# Nanobody replacements at a loop-rich site on a capsid decoration protein

This site on the capsid decoration protein poses a problem of mixed chemistry. Its loops and strands set aromatic and aliphatic side chains among charges, amides and exposed backbone, so a binder must cover nonpolar surface without leaving polar groups unpaired. All structures and outcomes described here are model predictions, and none was measured.

Target sequence: MTDIALRETARVVSDNKAWVYADIGKQASRRTVTLDITKFTKATHYPDGFIRSGVPLGKVTATGKYGPFDPAATDGREDFDGFLWNFADVVADQEISVNAIWDGPGTIRENKLPLAATPELKAAAAAVPAGFKFVTA

Starting nanobody: QLQLVESGGGLVQPGGSLRLSCEASGFTIRDYSMGWYRQAPGKQRELVAFIYTDGFINYADSVKGRFTISRDNAKNTVYLQMNSLRPEDTAIYYCAAIYDSYEHPDRYWGKGTPVTVSS

The two are predicted to dock like this:
């Protein structure tokens, strides 16, 4: 563990949004959602206990809760619905995290996403009504 | 040195209210996401309320409508207003500060303040 004061002087990163190149819709493009933590995998999505800002999300049709976008899913998460706006602290087996989803429009720095931007994600994100663009800046 | 010091805990009757305070020293809370967690005997620590740097707020379902988190950056203090307290709210309440960096997000804990809601 490092000294918090030293980290502040060395680099200032709070609530990391480096993956956002342009947030065109602002507040209108964000809405409150409930996460279904059981749909996330620790090794993939929160190895250090945090689901990072920028994880792509899909809605579980049966419950209306959100899990990771997965084009191979059959529960509704195969449809991309937006990106997690604020990180989620996964504490123990706490049931549900309430958080915000960003559904665009906007431009993403794909090389700053917490998970690699697959061709499937890029196609799905570009196809939503608001639309997302991807850059490598 | 960096510290979080909670205060305001105590014994209260069901239906009562308490206001917890968490004062930070050695860093400014403005740059941190801040939260309240609690741990009852024999249980795992759970999130109660969380306020992000952008002002977005999360609450555990069990406390929605009864608890309110707030921050006062000028006093370097985070508060938890707890209303309509129930026996199941009995726990040690911990303040936390979270610095989300690319390399190593860190959670910094206070020492806790006990809250007892006795019937």
């Amino acid at each position: 563990m490092t000294d918090i004061a030293l980290r502040e002087t060395a680099r200032v990163v709070s609530d990391n949004k480096a993956w956002v190149y342009a947030d065109i819709g602002k507040q209108a493009s964000r809405r409150t959602v409930t996460l279904d933590i059981t749909k996330f995998t620790k090794a993939t999505h929160y190895p250090d206990g945090f689901i990072r800002s920028g994880v792509p999300l899909g809605k579980v049709t049966a419950t209306g809760k959100y899990g990771p976008f997965d084009p191979a899913a059959t529960d509704g998460r195969e449809d991309f619905d937006g990106f997690l706006w604020n990180f989620a602290d996964v504490v123990a087996d706490q049931e549900i995290s309430v958080n915000a989803i960003w559904d665009g429009p906007g431009t993403i720095r794909e090389n700053k996403l917490p998970l690699a931007a697959t061709p499937e994600l890029k196609a799905a994100a570009a196809a939503v009504p608001a639309g997302f663009k991807f850059v490598t800046a | 040195q960096l510290q979080l010091v909670e205060s305001g805990g105590g014994l209260v009757q069901p239906g009562g209210s308490l206001r917890l305070s968490c004062e930070a020293s050695g860093f400014t809370i403005r740059d941190y996401s801040m939260g309240w967690y609690r741990q009852a005997p024999g249980k795992q620590r759970e999130l109660v309320a969380f306020i992000y740097t952008d002002g977005f707020i999360n609450y555990a379902d069990s406390v929605k409508g009864r608890f309110t988190i707030s921050r006062d950056n000028a006093k370097n203090t985070v508060y938890l207003q707890m209303n309509s307290l129930r026996p199941e709210d009995t726990a040690i309440y911990y303040c936390a500060a979270i610095y989300d960096s690319y390399e190593h997000p860190d959670r910094y804990w206070g020492k806790g303040t006990p809250v007892t809601v006795s019937s």

Numbering is sequential along each chain and follows no antibody scheme. Each trial modifies the parent, the best design so far, and its replacements are carried forward only where stated.

## CDR1 and CDR3 near target Arg11

In trial 1, D31E leaves predicted binding about unchanged. Binder Asp31 has no steady partner, whereas the longer glutamate forms a salt bridge with target Arg11. Solvent exposure may leave this ion pair with little net value.

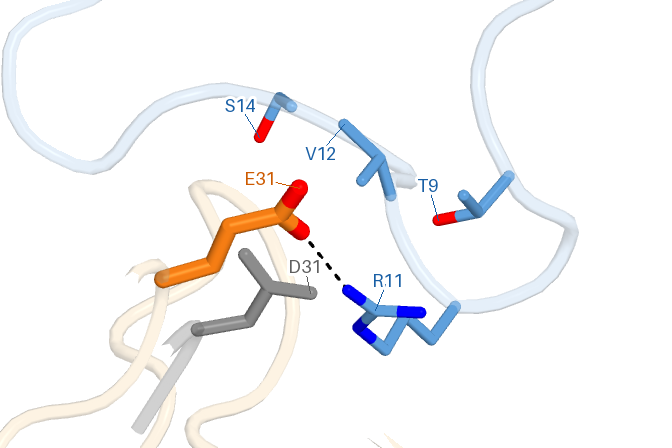
D31E, with the old side chain in gray, the new one in orange, and target Thr9, Arg11, Val12 and Ser14 in blue. Throughout, dashed lines are the polar contacts of just the one model drawn; the text goes by what most predictions agree on, which may be fewer bonds.

Trial 2, E103G/P105M, is expected to help and becomes the parent. Glycine gives up the glancing contact of binder Glu103 with target Arg11. Methionine keeps proline's packing against target Phe50 and Arg52 and also reaches Phe87. A flexible nonpolar chain plausibly suits these rings, although neither replacement is tested alone.

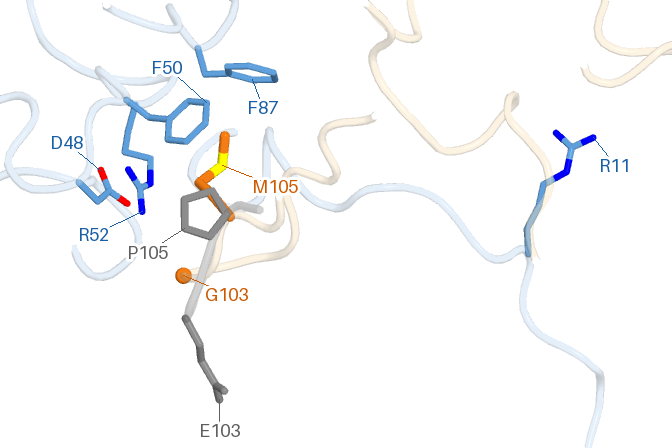
E103G/P105M beside target Arg11, Asp48, Phe50, Arg52 and Phe87.

## Around target Phe87 and Asn16

Trial 3, S33G/Y52R/D54Q/Y99F, scores far below the parent. Binder Ser33 and Tyr52 both lie against target Phe87, and their replacements lose that packing, although the arginine still bonds to its backbone. Binder Gln54 has no steady contact, and Phe99 only grazes target Val12. The pose shifts, and new hydrogen bonds, including Gly33 to target Ser14, apparently fail to compensate.

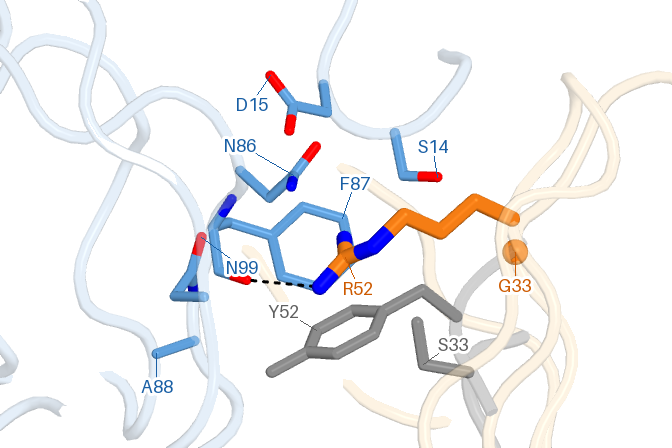
S33G/Y52R near target Ser14, Asn86 and Phe87.

D100H, in trial 4, is predicted to impair binding severely. Both aspartate and histidine rest against target Asn16, so the contacts do not explain the loss. The small size or negative charge of binder Asp100 may matter.

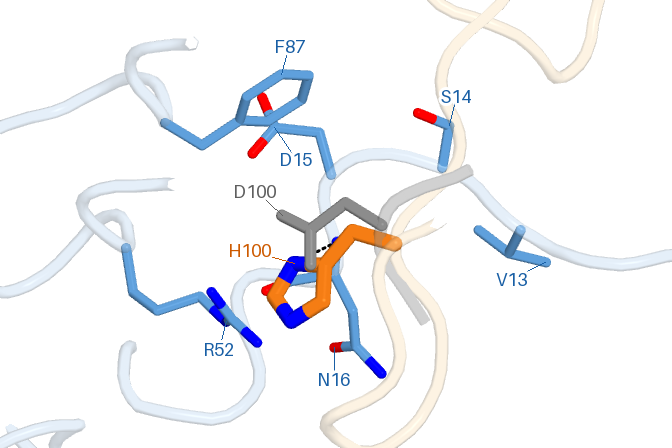
D100H with target Asp15, Asn16, Arg52 and Phe87.

In trial 5, S33R/F50M/Y52A/Y99E is computed to be strongly unfavorable. Binder Arg33 still meets target Phe87, and Glu99 lies against target Val12. However, binder Met50 and Ala52 lose the aromatic packing on Phe87, and alanine cannot supply tyrosine's hydrogen bond to its backbone. Uncovering this residue is a likely cost.

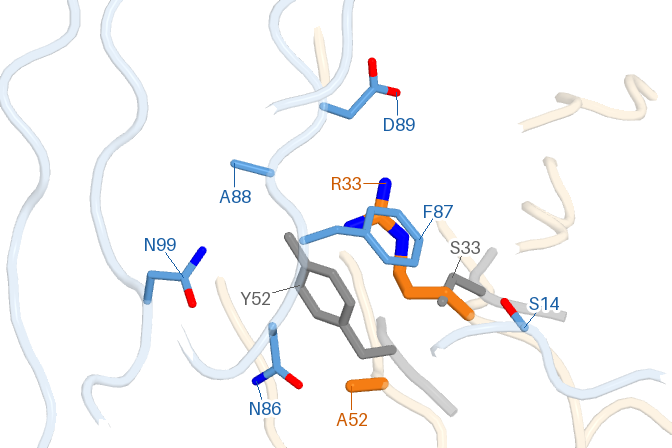
S33R/Y52A among target Ser14, Asn86, Phe87 and Asp89.

Trial 6, Y52D/D54N, greatly reduces predicted binding. A short carboxylate replaces the ring that covers target Asn86 and Phe87, while binder position 54, lightly touching target Trp85 and Asn86, loses its charge. The variant cannot be placed reliably, so its contacts are unknown.

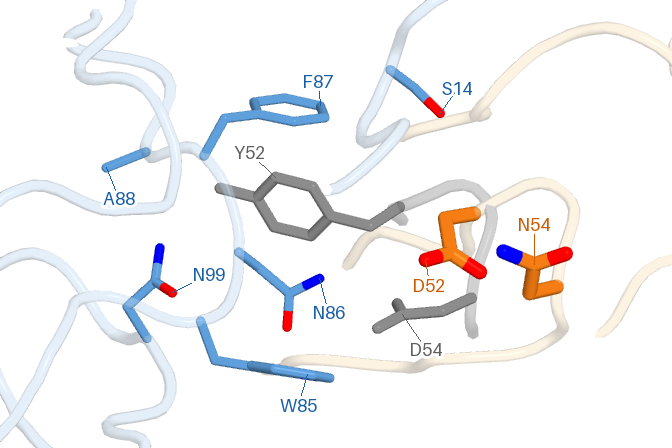
Y52D/D54N with target Trp85, Asn86 and Phe87.

## Target Arg11 to Asp15 and the Val98 strand

With R30S in trial 7, predicted binding is essentially unchanged. Binder Arg30 sits near the like charge of target Arg11, and serine makes no steady contact. Any repulsion removed is probably weak.

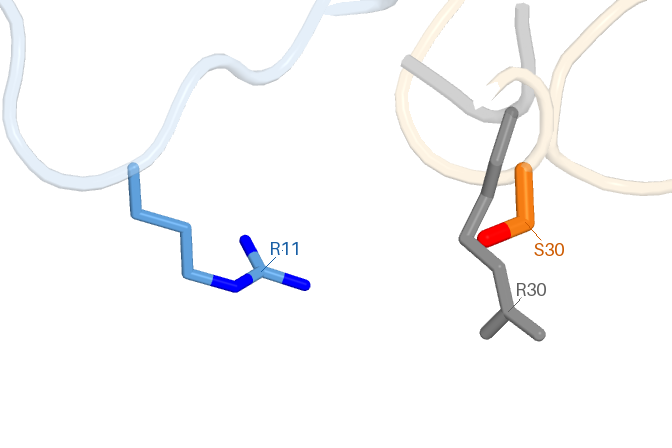
R30S beside target Arg11.

In trial 8, Y99R improves predicted binding and is carried forward. Tyr99 in CDR3 only brushes target Val12, Val13 and Ser14, whereas arginine packs against Val13. Binder Ser33 also gains a hydrogen bond to target Asp15. Arginine's long, flexible chain may fit this loop better than a rigid ring.

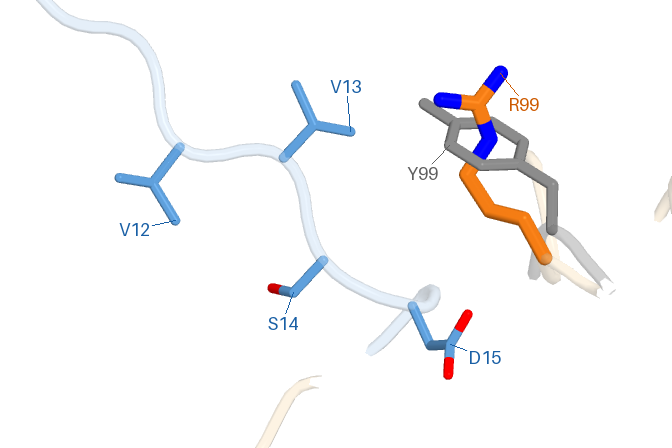
Y99R along target Val12, Val13, Ser14 and Asp15.

Trial 9, T28S/D31S/N58S/S101D, scores above the parent and takes its place. Binder positions 28 and 101 have no steady contact before or after, and position 31 stays against target Val13. Ser58 in CDR2 keeps the packing on target Val98 and adds a hydrogen bond to its backbone. That bond is a plausible contributor, but its effect is not isolated.

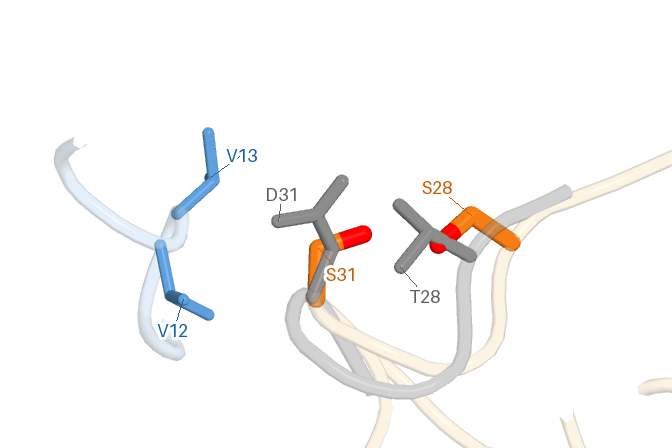
T28S/D31S with target Val12 and Val13.

## The target's aromatic patch and its flanks

I98L/R107S, in trial 10, is expected to hurt greatly. In the parent's CDR3, Ile98 contacts target Phe50 and Phe87, while Arg107 lies on the same Phe50 and forms a salt bridge with target Asp89. No dependable pose emerges for the variant. Altered branching, the lost charge or both could be responsible.

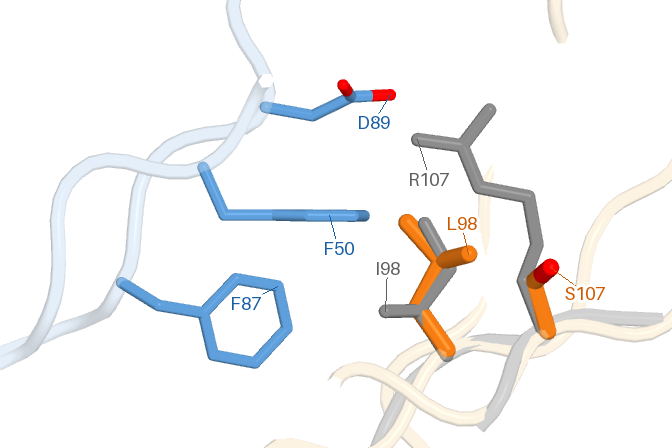
I98L/R107S laid onto the parent's pose, with target Phe50, Phe87 and Asp89.

In trial 11, F56E reduces predicted binding. Phe56 in CDR2 covers target Val98, Asn99 and Ala100, whereas glutamate only skims this area. Although binder Tyr102 gains contact with target Arg11, the strand appears to prefer a broad nonpolar face to a charge that is costly to desolvate.

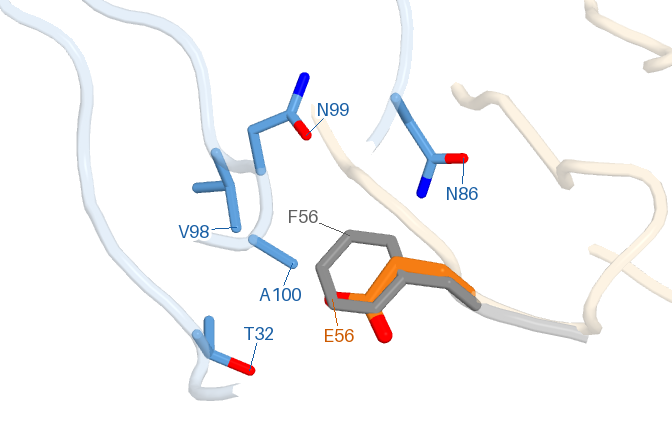
F56E near target Thr32, Asn86, Val98, Asn99 and Ala100.

Trial 12, S33E, is computed to be unfavorable. This CDR1 position stays against target Phe87, but its hydrogen bond moves from target Asp15 to Asn16. The pose shifts, and binder Asp100 loses its backbone bonds to both of those residues. Glutamate may be too long here, or be repelled by Asp15.

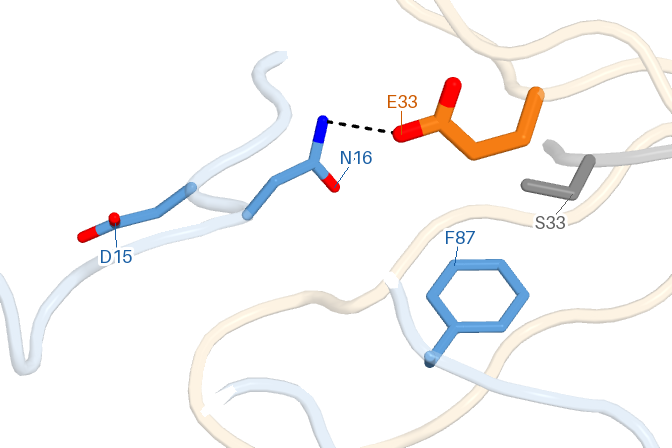
S33E with target Asp15, Asn16 and Phe87.

## The CDR2 face and its neighbors

Predicted binding is sharply reduced by F50L/Y52L in trial 13. Neither leucine retains the packing on target Phe87, and tyrosine's hydrogen bond to its backbone disappears. As the pose shifts, binder Phe56 loses target Asn99, and binder Ser58 loses its bond to target Val98. Hydrophobicity alone seems insufficient to stand in for the aromatic pair.

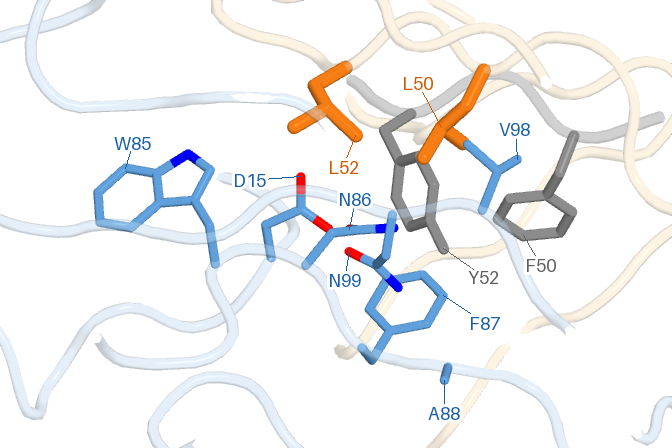
F50L/Y52L near target Asn86, Phe87, Val98 and Asn99.

Trial 14, T53H/D54Q/F56T/I98V, scores far below the parent. Binder His53 gains packing on target Ser14, Gln54 grazes target Asp15, and the valine keeps isoleucine's aromatic partners. Binder Thr56, however, no longer covers the target strand, and in the shifted pose Ser33 loses target Asp15 and Phe87. Removal of the Phe56 ring may contribute, as trial 11 suggests.

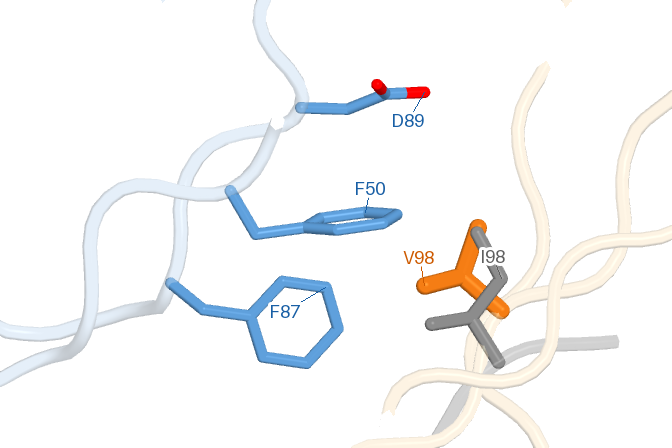
I98V beside target Phe50, Phe87 and Asp89.

In trial 15, Y52D/D100E is predicted to impair binding heavily. Binder Asp52 bonds to target Asn86 but loses Phe87. Binder Glu100 meets Phe87 in a shifted pose, giving up the backbone bonds of Asp100 to target Asp15 and Asn16. A new salt bridge from binder Asp54 to target Arg30 does not appear to offset these losses.

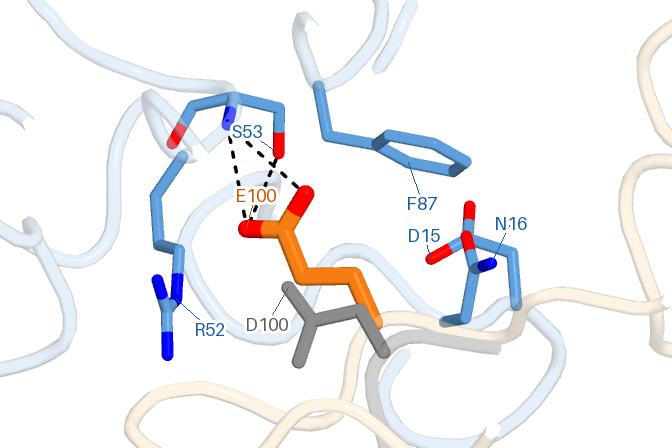
D100E with target Asp15, Asn16, Arg52 and Phe87.

R30N/D54R/S58A/Y59W, in trial 16, is computed to be highly unfavorable. Binder positions 30 and 54 lose marginal contacts, and Trp59, like the tyrosine before it, only brushes target Val98. Ala58 still touches that valine but lacks a hydroxyl to bond to its backbone, and binder Asp100 loses its backbone bonds too. These polar losses may share the blame.

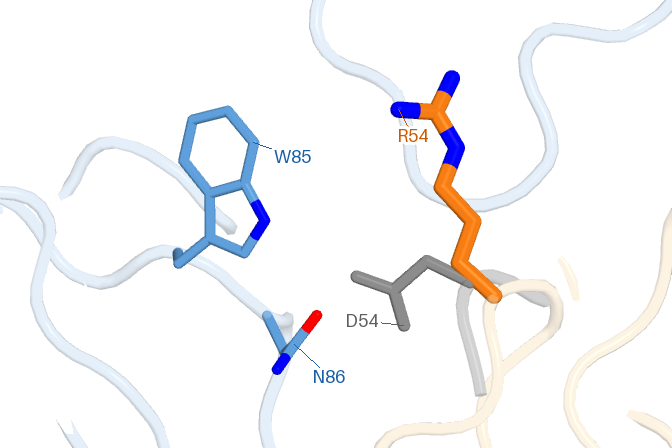
D54R near target Trp85 and Asn86.

Trial 17, R30S/Y52F/F56W/D100S, is expected to hurt substantially. Binder Phe52 preserves the ring packing but cannot bond to the backbone of target Phe87. The bulkier Trp56 trades target Val98 and Asn99 for Thr32, and Ser100 touches target Asp15 without the former backbone bonds. The pose also shifts. Since R30S alone is about neutral in an earlier parent, the other replacements are likelier causes.

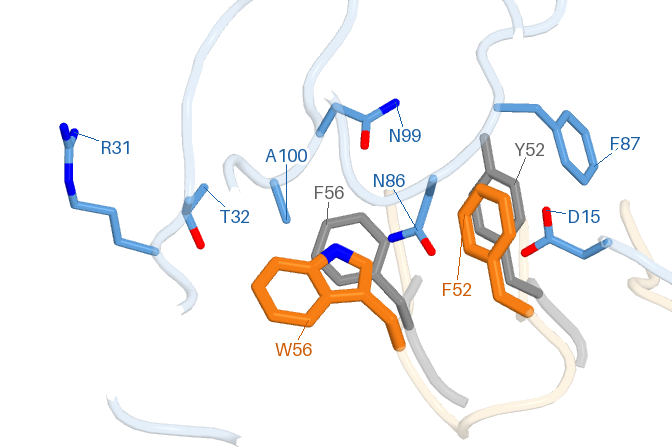
Y52F/F56W among target Thr32, Asn86, Phe87, Asn99 and Ala100.

In trial 18, Y52S/F56V/S58T/D100N scores far below the parent. It removes the binder rings covering target Phe87 and the Val98 strand, and alters residues that bond to target Val98, Asp15 and Asn16. The modelled pose is too uncertain to assign new contacts or a single cause.

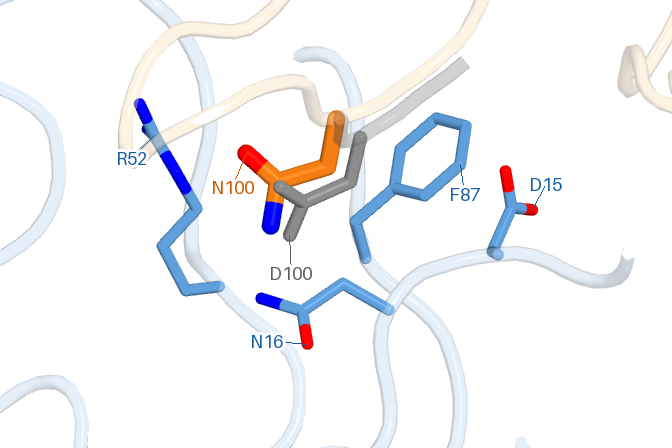
D100N laid onto the parent's pose, with target Asp15, Asn16, Arg52 and Phe87.

## The whole interface

The best design comes from trial 9 and carries T28S/D31S/N58S/Y99R/S101D/E103G/P105M. Its predicted binding is greatly improved over the start, and its interface is modelled with confidence.

Final sequence: QLQLVESGGGLVQPGGSLRLSCEASGFSIRSYSMGWYRQAPGKQRELVAFIYTDGFISYADSVKGRFTISRDNAKNTVYLQMNSLRPEDTAIYYCAAIRDDYGHMDRYWGKGTPVTVSS

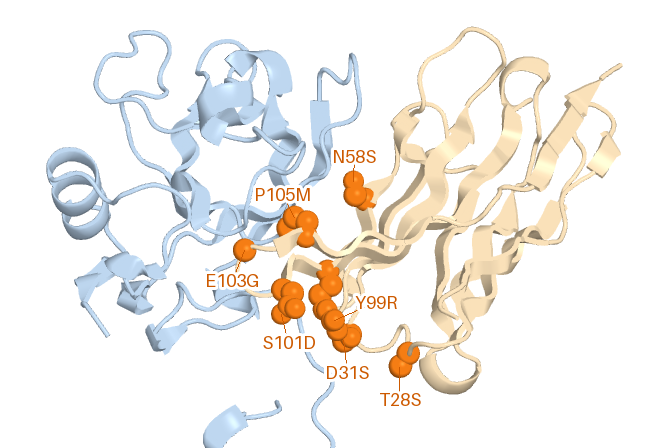
The final complex, with the target in pale blue, the binder in pale orange, and side chains that differ from the start as orange spheres.

The predictions favor a binder that surrounds target Phe87 and Phe50, using aromatic rings at binder positions 50 and 52 and nonpolar chains such as Ile98 and Met105. Tyrosine suits position 52 because it also bonds to target backbone, although it is never replaced alone. Along the target's Val98 strand, the favored arrangement is binder Phe56 beside a small hydroxyl at position 58.

Around this core, the predictions favor binder Ser33 and Asp100 against target Asp15 and Asn16, arginine at binder position 99, and binder Arg107 paired with target Asp89. They disfavor glutamate at binder position 33 or 56, histidine at 100, and combinations that strip the CDR2 rings or break the backbone hydrogen bonds.